# Nanobody mutations against a Terrisporobacter DUF1048 domain-containing protein

Target, a DUF1048 domain-containing protein from Terrisporobacter: MNIKEIIEEKKEWKAHMARVKALPKDYQIVYKEIQKYIFKVGTVEAKDSMDLLLGIVDFFEEGAALSKEVLEVTGSDVAAFCDDLMKN

Starting nanobody, numbered sequentially: EVQLVESGGGLVQAGGFLRLSCELRGSYFNLYTMAWFRQAPGKEREFVAGMDPSGNPVEFVKGRFTISRDNAKSTVYLQMSSLKPEDTAIYFCARLVLRVIKTSTSDYDYWGRGTQVTVSS

Structure prediction before any mutation:
Amino acid sequence: MNIKEIIEEKKEWKAHMARVKALPKDYQIVYKEIQKYIFKVGTVEAKDSMDLLLGIVDFFEEGAALSKEVLEVTGSDVAAFCDDLMKN
Amino acid sequence: EVQLVESGGGLVQAGGFLRLSCELRGSYFNLYTMAWFRQAPGKEREFVAGMDPSGNPVEFVKGRFTISRDNAKSTVYLQMSSLKPEDTAIYFCARLVLRVIKTSTSDYDYWGRGTQVTVSS
Repeated sequence: MNIKEIIEEKKEWKAHMARVKALPKDYQIVYKEIQKYIFKVGTVEAKDSMDLLLGIVDFFEEGAALSKEVLEVTGSDVAAFCDDLMKN
Repeated sequence: EVQLVESGGGLVQAGGFLRLSCELRGSYFNLYTMAWFRQAPGKEREFVAGMDPSGNPVEFVKGRFTISRDNAKSTVYLQMSSLKPEDTAIYFCARLVLRVIKTSTSDYDYWGRGTQVTVSS
């Protein structure tokens, strides 16, 4: 991986985290728990992990835009939510 | 751009079979509750079947229509059997940002264009 590719990846991650920080606080808390869970329990390939995290931010933005509570969109069992997402 | 792409509709004789497909593009499919609705001429759009992200179904046409999903293909299916002329309608795929299955059209945030199913006697 060359220096230009490294710079582009850092920009993409910054943009992703900026989207997370723009969510309501309760959504941000649950996102952080989801990220921790994926790292500790799910050993998925890196590309699959990034696609999942990007998808979760899309999902959370949509839920927040509709004024849904975060546990309405994930369900009350967030670990089960994560487990379902990692199944193929 | 989020898209729901329906296919599989057509003309079939009574007693026949069809499988409708709906691919979700531009979203992480595994996150969403997916549903099929239908609208016959002169009638309101009505719920047919839905499936939550865990794979739990709700099917209003019991014994004849079965919903399934394939996360690897980002696709939800409606398997229709023992078709009757009364099943003639435009069938619509819909997506919901909740983990529960809702039966009201107002709960769904994206809709496909619909696919025509015509059942001749």

All structures and binding effects reported here were computed, not measured.

## Tyr32 to Asn and Arg99 to Asn

Binder Tyr32 (CDR1) lay against target Phe59 and hydrogen-bonded to Glu62. Binder Arg99 (CDR3) touched target Val73, Thr74 and Phe81, bonded to the Thr74 backbone and formed a salt bridge with Asp84. The mutant was predicted to bind much more weakly than the starting design. It had no reliable pose, perhaps because asparagine was too short at one or both sites.

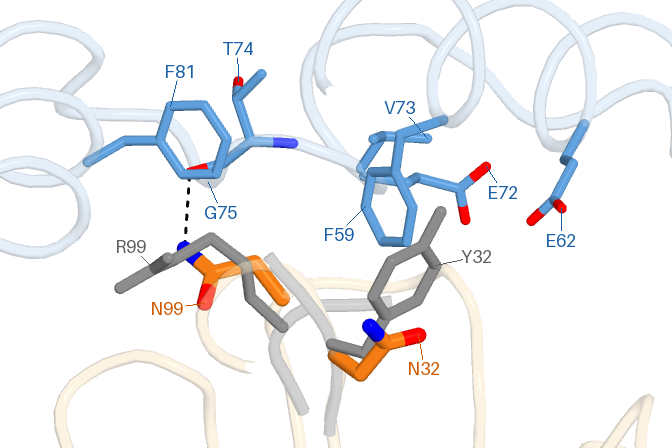
Tyr32 to Asn and Arg99 to Asn near target Phe59, Glu62 and Val73, with old side chains gray, new ones orange and target residues blue. In every panel, a dashed line is a polar contact in that particular model; the discussion ignores those that don't recur across predictions.

## Arg95 to Asn and Arg99 to His

Binder Arg95 (CDR3) and Arg99 formed salt bridges with target Glu62 and Asp84, respectively. Predicted binding was sharply reduced, and the complex could not be modelled with confidence. Removing both positive charges plausibly weakened attraction to this acidic surface.

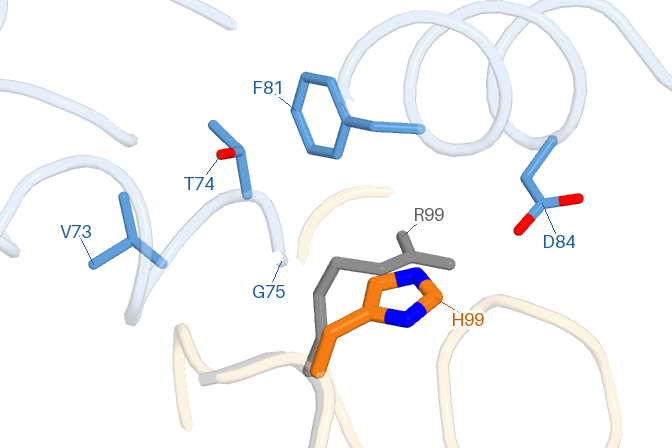
Arg99 to His, overlaid on the earlier pose, near target Val73, Phe81 and Asp84.

## Leu31 to Val and Leu98 to Lys

Binder Leu31 (CDR1) nestled among target Gly55, Ile56, Phe59, Phe81 and Leu85, while Leu98 (CDR3) met target Lys68, Glu72 and Val73. This mutant underperformed in silico. The pose shifted, and the shorter Val31 missed Ile56 and Phe81. Lys98 paired with target Glu62, but binder Arg95 and Tyr32 lost their bonds to it, so the new salt bridge may merely have displaced existing interactions.

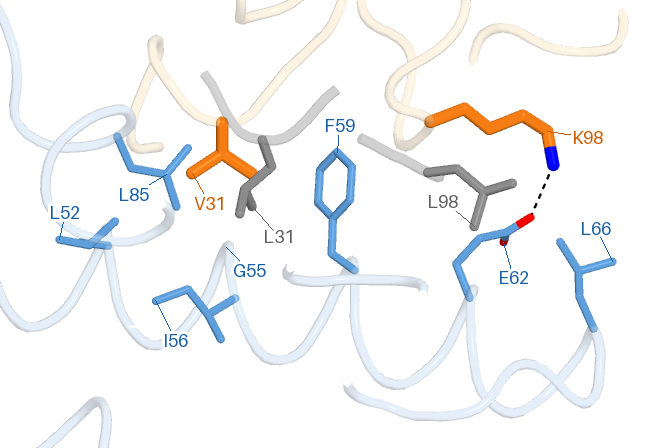
Leu31 to Val and Leu98 to Lys near target Ile56, Phe59 and Glu62.

## Val97 to Arg and Leu98 to Trp

Binder Val97 (CDR3) rested on target Phe59, Glu62 and Gly63, next to Leu98 on the target's Lys68 to Val73 stretch. Predicted binding fell steeply. Arg97 touched only Glu62, without a salt bridge, and Trp98 moved onto Gly63, Leu66 and Lys68. The bulkier pair probably fitted poorly, since binder Arg99 also left target Val73.

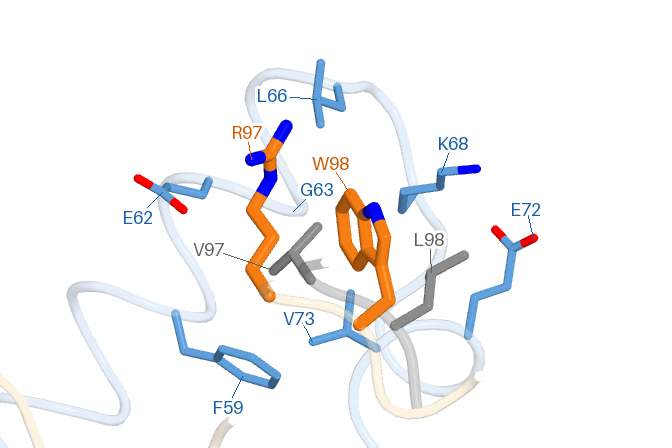
Val97 to Arg and Leu98 to Trp near target Phe59, Glu62 and Lys68.

## Asp52 to Ser and Arg99 to Gln

Binder Asp52 (CDR2) had no stable contact, whereas Arg99 reached from target Val73 to Asp84. The mutant was predicted to bind more tightly and became the working design. Gln99 bonded to the target's Val73 backbone and still touched Thr74 and Phe81, although Asp84 lost both its salt bridge and its hydrogen bond with binder Ser54. Ser52 made no stable contact, but removing a negative charge may have suited the acidic target. Neither mutation was tested alone.

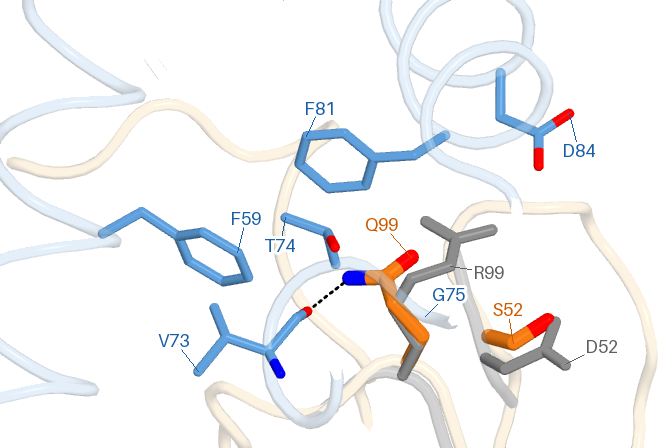
Asp52 to Ser and Arg99 to Gln, with target Val73, Phe81 and Asp84.

## Tyr28 to Ser and Gln99 to Leu

Binder Tyr28 (CDR1) covered target Asp51 and Leu52, and Gln99 bonded to the target's Val73 backbone. The mutant fell far short of the working design in silico and gave no dependable pose. Loss of the aromatic ring, the hydrogen bond or both could have been responsible.

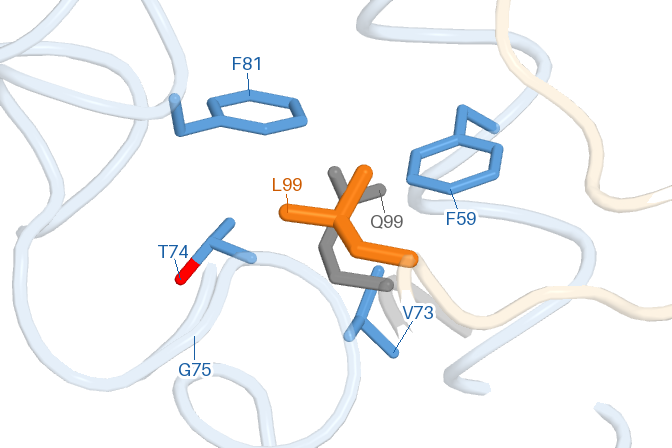
Gln99 to Leu near target Val73, Thr74 and Phe81.

## Tyr28 to Ile and Asn30 to Asp

Alongside Tyr28 on target Asp51 and Leu52, binder Asn30 (CDR1) touched target Leu85 and bonded to its backbone. Predicted binding was greatly reduced, with the pose unresolved. Aspartate cannot donate a hydrogen bond as asparagine does, and isoleucine may have been a poor substitute for the flat ring.

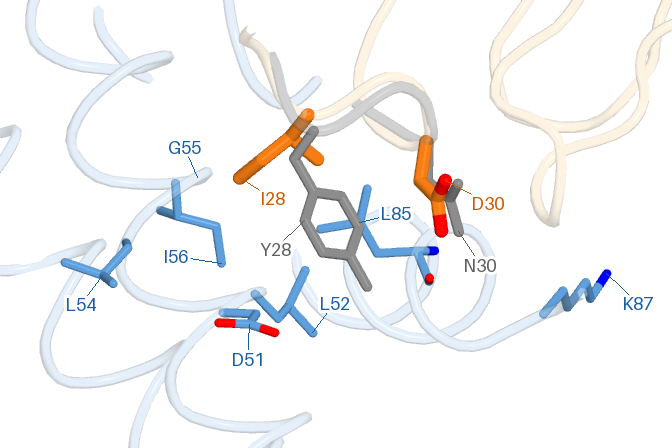
Tyr28 to Ile and Asn30 to Asp, overlaid on the earlier pose, near target Asp51, Leu52 and Leu85.

## Tyr28 to Arg and Gln99 to Arg

These mutations replaced the binder's ring on target Asp51 and Leu52 and its amide beside target Val73. Much weaker binding was predicted, and no credible pose emerged. Because the starting design had accommodated Arg99, loss of Tyr28 was the likelier cause.

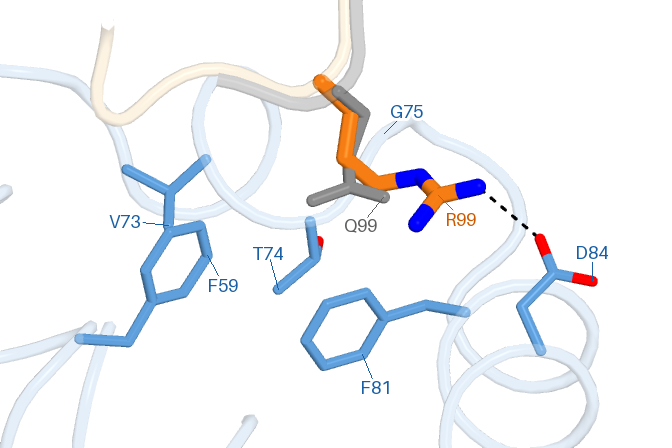
Gln99 to Arg near target Val73, Phe81 and Asp84.

## Ser54 to Arg and Leu98 to Tyr

Binder Ser54 (CDR2) only grazed target Asp84, while Leu98 contacted target Lys68, Glu72 and Val73. The mutant underperformed badly in silico. Arg54 gained a salt bridge with Asp84, and Tyr98 bonded to Lys68 but left Glu72 and Val73. The new, probably exposed polar bonds may not have repaid the lost packing.

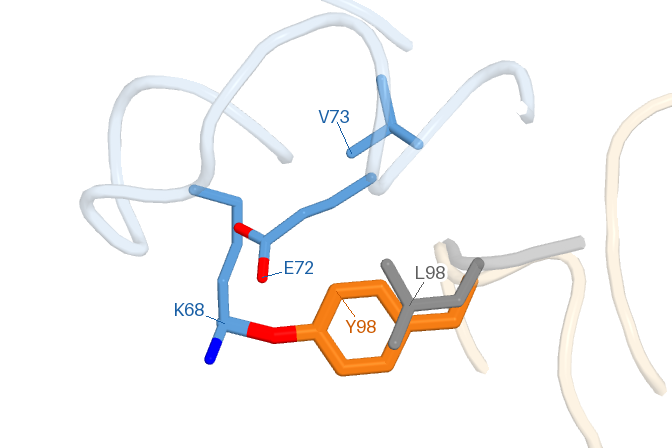
Leu98 to Tyr near target Lys68, Glu72 and Val73.

## Asn30 to Phe and Gln99 to Pro

Binder Asn30 and Gln99 bonded to the target backbone at Leu85 and Val73, respectively. Predicted binding dropped substantially. Both bonds disappeared, with Phe30 lying on target Leu52 and Leu85 and Pro99 on Val73. Binder Tyr28 moved from target Asp51 and Leu52 to Asp58, suggesting that the phenylalanine had crowded it out.

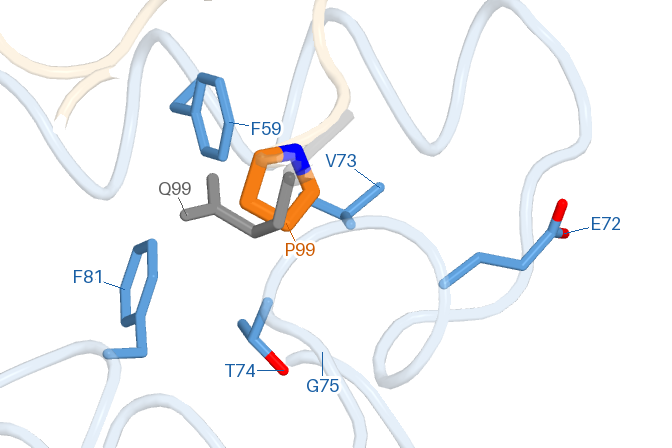
Gln99 to Pro near target Val73, Thr74 and Phe81.

## Asp109 to Thr

Binder Asp109 (CDR3) sat close to the likewise negative target Glu62. Predicted binding was improved, and this mutant became the working design. Thr109 hydrogen-bonded to Glu62 and touched target Leu66, while binder Tyr110 gained contact with Glu62 and Tyr32 lost its bond to it. Exchanging repulsion for a hydrogen bond probably explained the gain.

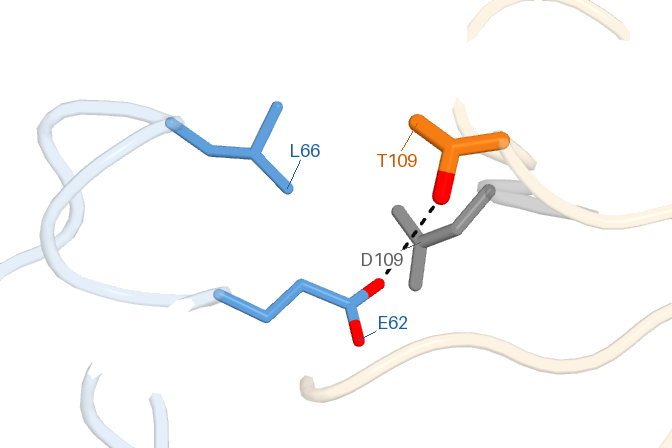
Asp109 to Thr beside target Glu62 and Leu66.

## Gln99 to Pro

Binder Gln99 still bonded to the target's Val73 backbone and touched Thr74 and Phe81. Predicted binding was essentially unchanged, so the working design was retained. Pro99 contacted only Val73, implying that the glutamine's other interactions were dispensable and that Phe30 had probably driven the earlier loss.

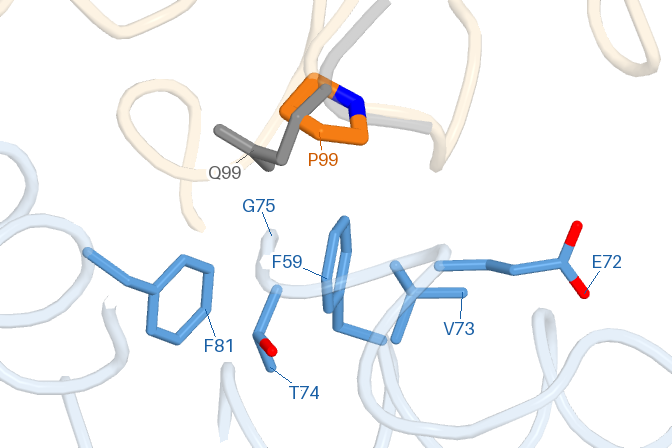
Gln99 to Pro, with target Phe59, Val73 and Phe81.

## Asn30 to Arg and Gln99 to Pro

Binder Asn30 engaged target Leu85, and Gln99 engaged target Val73, Thr74 and Phe81. The mutant roughly matched the working design in silico and was not kept. Arg30 bonded to the target backbone at Leu85 and Lys87 and touched Asn88, while Pro99 again met Val73. Position 30 thus appeared to need a hydrogen-bond donor more than a particular size.

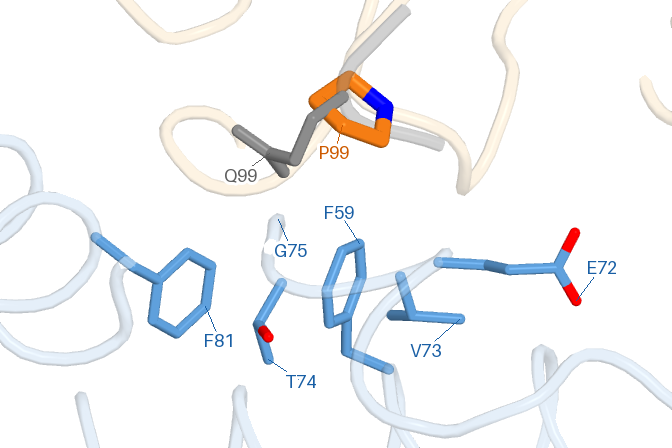
Gln99 to Pro near target Glu72, Val73 and Thr74.

## Leu96 to Ser and Gln99 to Pro

Binder Leu96 (CDR3) had no lasting target contact, and Gln99 lay by target Val73, Thr74 and Phe81. This mutant outperformed the working design in silico and replaced it. Pro99 and now also binder Val97 touched target Val73, while binder Leu98 left target Glu72. Since proline alone had been neutral, the gain pointed to Ser96 or the combination. Ser96 itself made no stable contact and may have acted through loop shape.

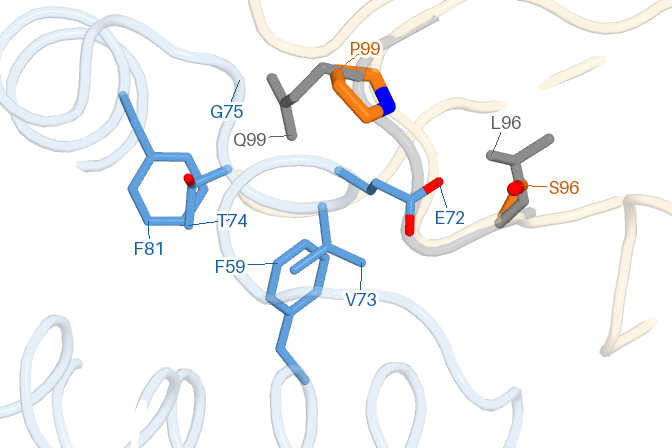
Leu96 to Ser and Gln99 to Pro, with target Phe59, Glu72 and Val73.

## Leu31 to Lys

Binder Leu31 occupied the hydrophobic patch of target Gly55, Ile56, Phe59, Phe81 and Leu85. The mutant was predicted to bind far more weakly. Lys31 touched only Asp84 and Leu85, the pose shifted, and binder Asn30 lost its bond to the Leu85 backbone. The patch probably could not bury a charge.

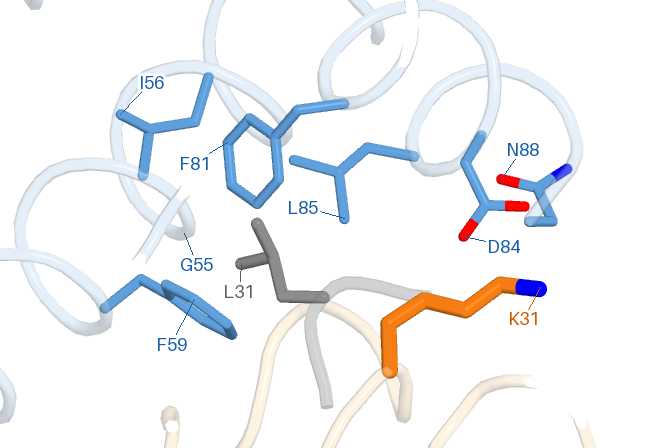
Leu31 to Lys near target Phe59, Phe81, Asp84 and Leu85.

## Tyr28 to Ala and Leu98 to Pro

Binder Tyr28 now lay on target Leu52 and bonded to the Leu85 backbone, while Leu98 touched target Lys68. Predicted binding was strongly reduced. Ala28 made no stable contact, Pro98 turned to target Phe59, and binder Leu31 lost target Ile56. The tyrosine may have helped seat CDR1, although proline could also have distorted CDR3.

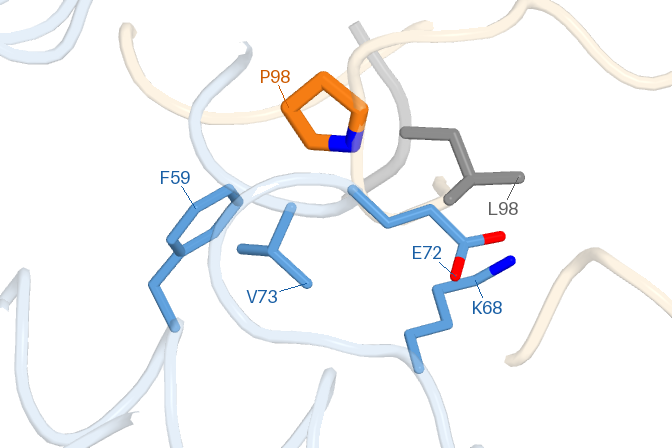
Leu98 to Pro near target Phe59, Lys68 and Val73.

## Tyr28 to Ser and Val97 to Thr

Binder Tyr28 engaged target Leu52 and Leu85, and Val97 contacted target Phe59, Glu62 and Val73. The mutant underperformed by a wide margin in silico. Ser28 only brushed Gly55, Thr97 lost Val73, and binder Leu31 lost target Gly55 and Ile56. Smaller or more polar side chains apparently loosened the hydrophobic packing.

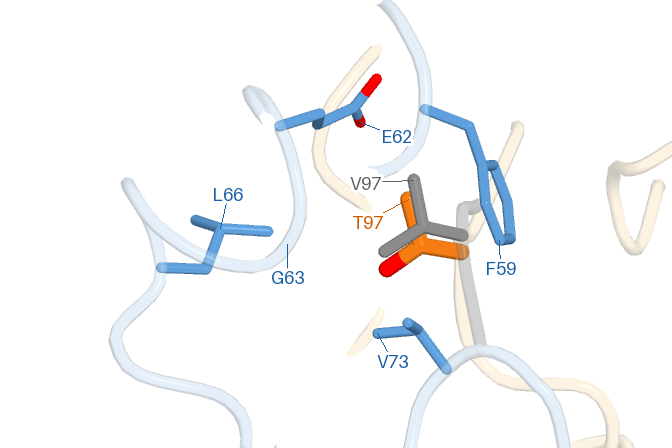
Val97 to Thr near target Phe59, Glu62 and Val73.

## Final design

The best design overall carried Asp52 to Ser, Leu96 to Ser, Arg99 to Pro (by way of Gln) and Asp109 to Thr. It had a confidently modelled interface and was predicted to bind much more tightly than the starting design.

Final sequence: EVQLVESGGGLVQAGGFLRLSCELRGSYFNLYTMAWFRQAPGKEREFVAGMSPSGNPVEFVKGRFTISRDNAKSTVYLQMSSLKPEDTAIYFCARSVLPVIKTSTSDYTYWGRGTQVTVSS

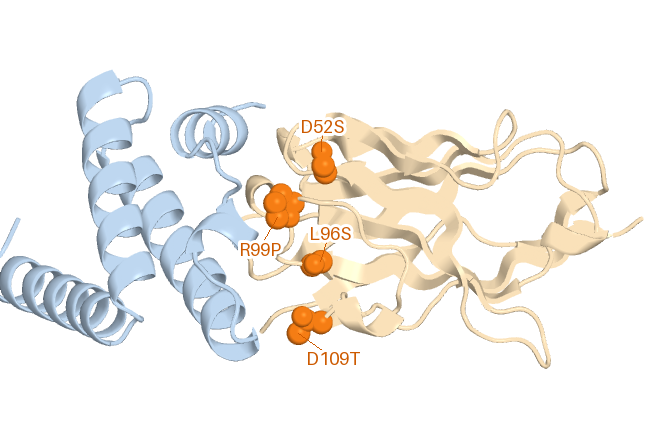
The final complex, with the target pale blue, the binder pale orange and side chains that differ from the start as orange spheres.

## What the target wants from a binder

The predictions favored a hydrophobic core of binder Leu31, in the target patch around Ile56, Phe59, Phe81 and Leu85, and binder Val97, against target Phe59 and Val73. Every mutant lacking Tyr28, Val97 or Leu98 underperformed, although each carried a second mutation. Binder position 30 suited a donor, Asn or Arg, for the target backbone at Leu85 and Lys87, where framework Asn71 also bonded to Lys87.

At target Glu62, the predictions favored a positive partner, binder Arg95, and a neutral donor, binder Thr109. Binder position 99 accepted Gln or Pro and needed no salt bridge with target Asp84, while serines at 52 and 96 accompanied gains without stable contacts. The predictions argued against a negative charge beside target Glu62, a charge at binder position 31, bulky replacements at 97 and 98, and trading packing for new polar bonds.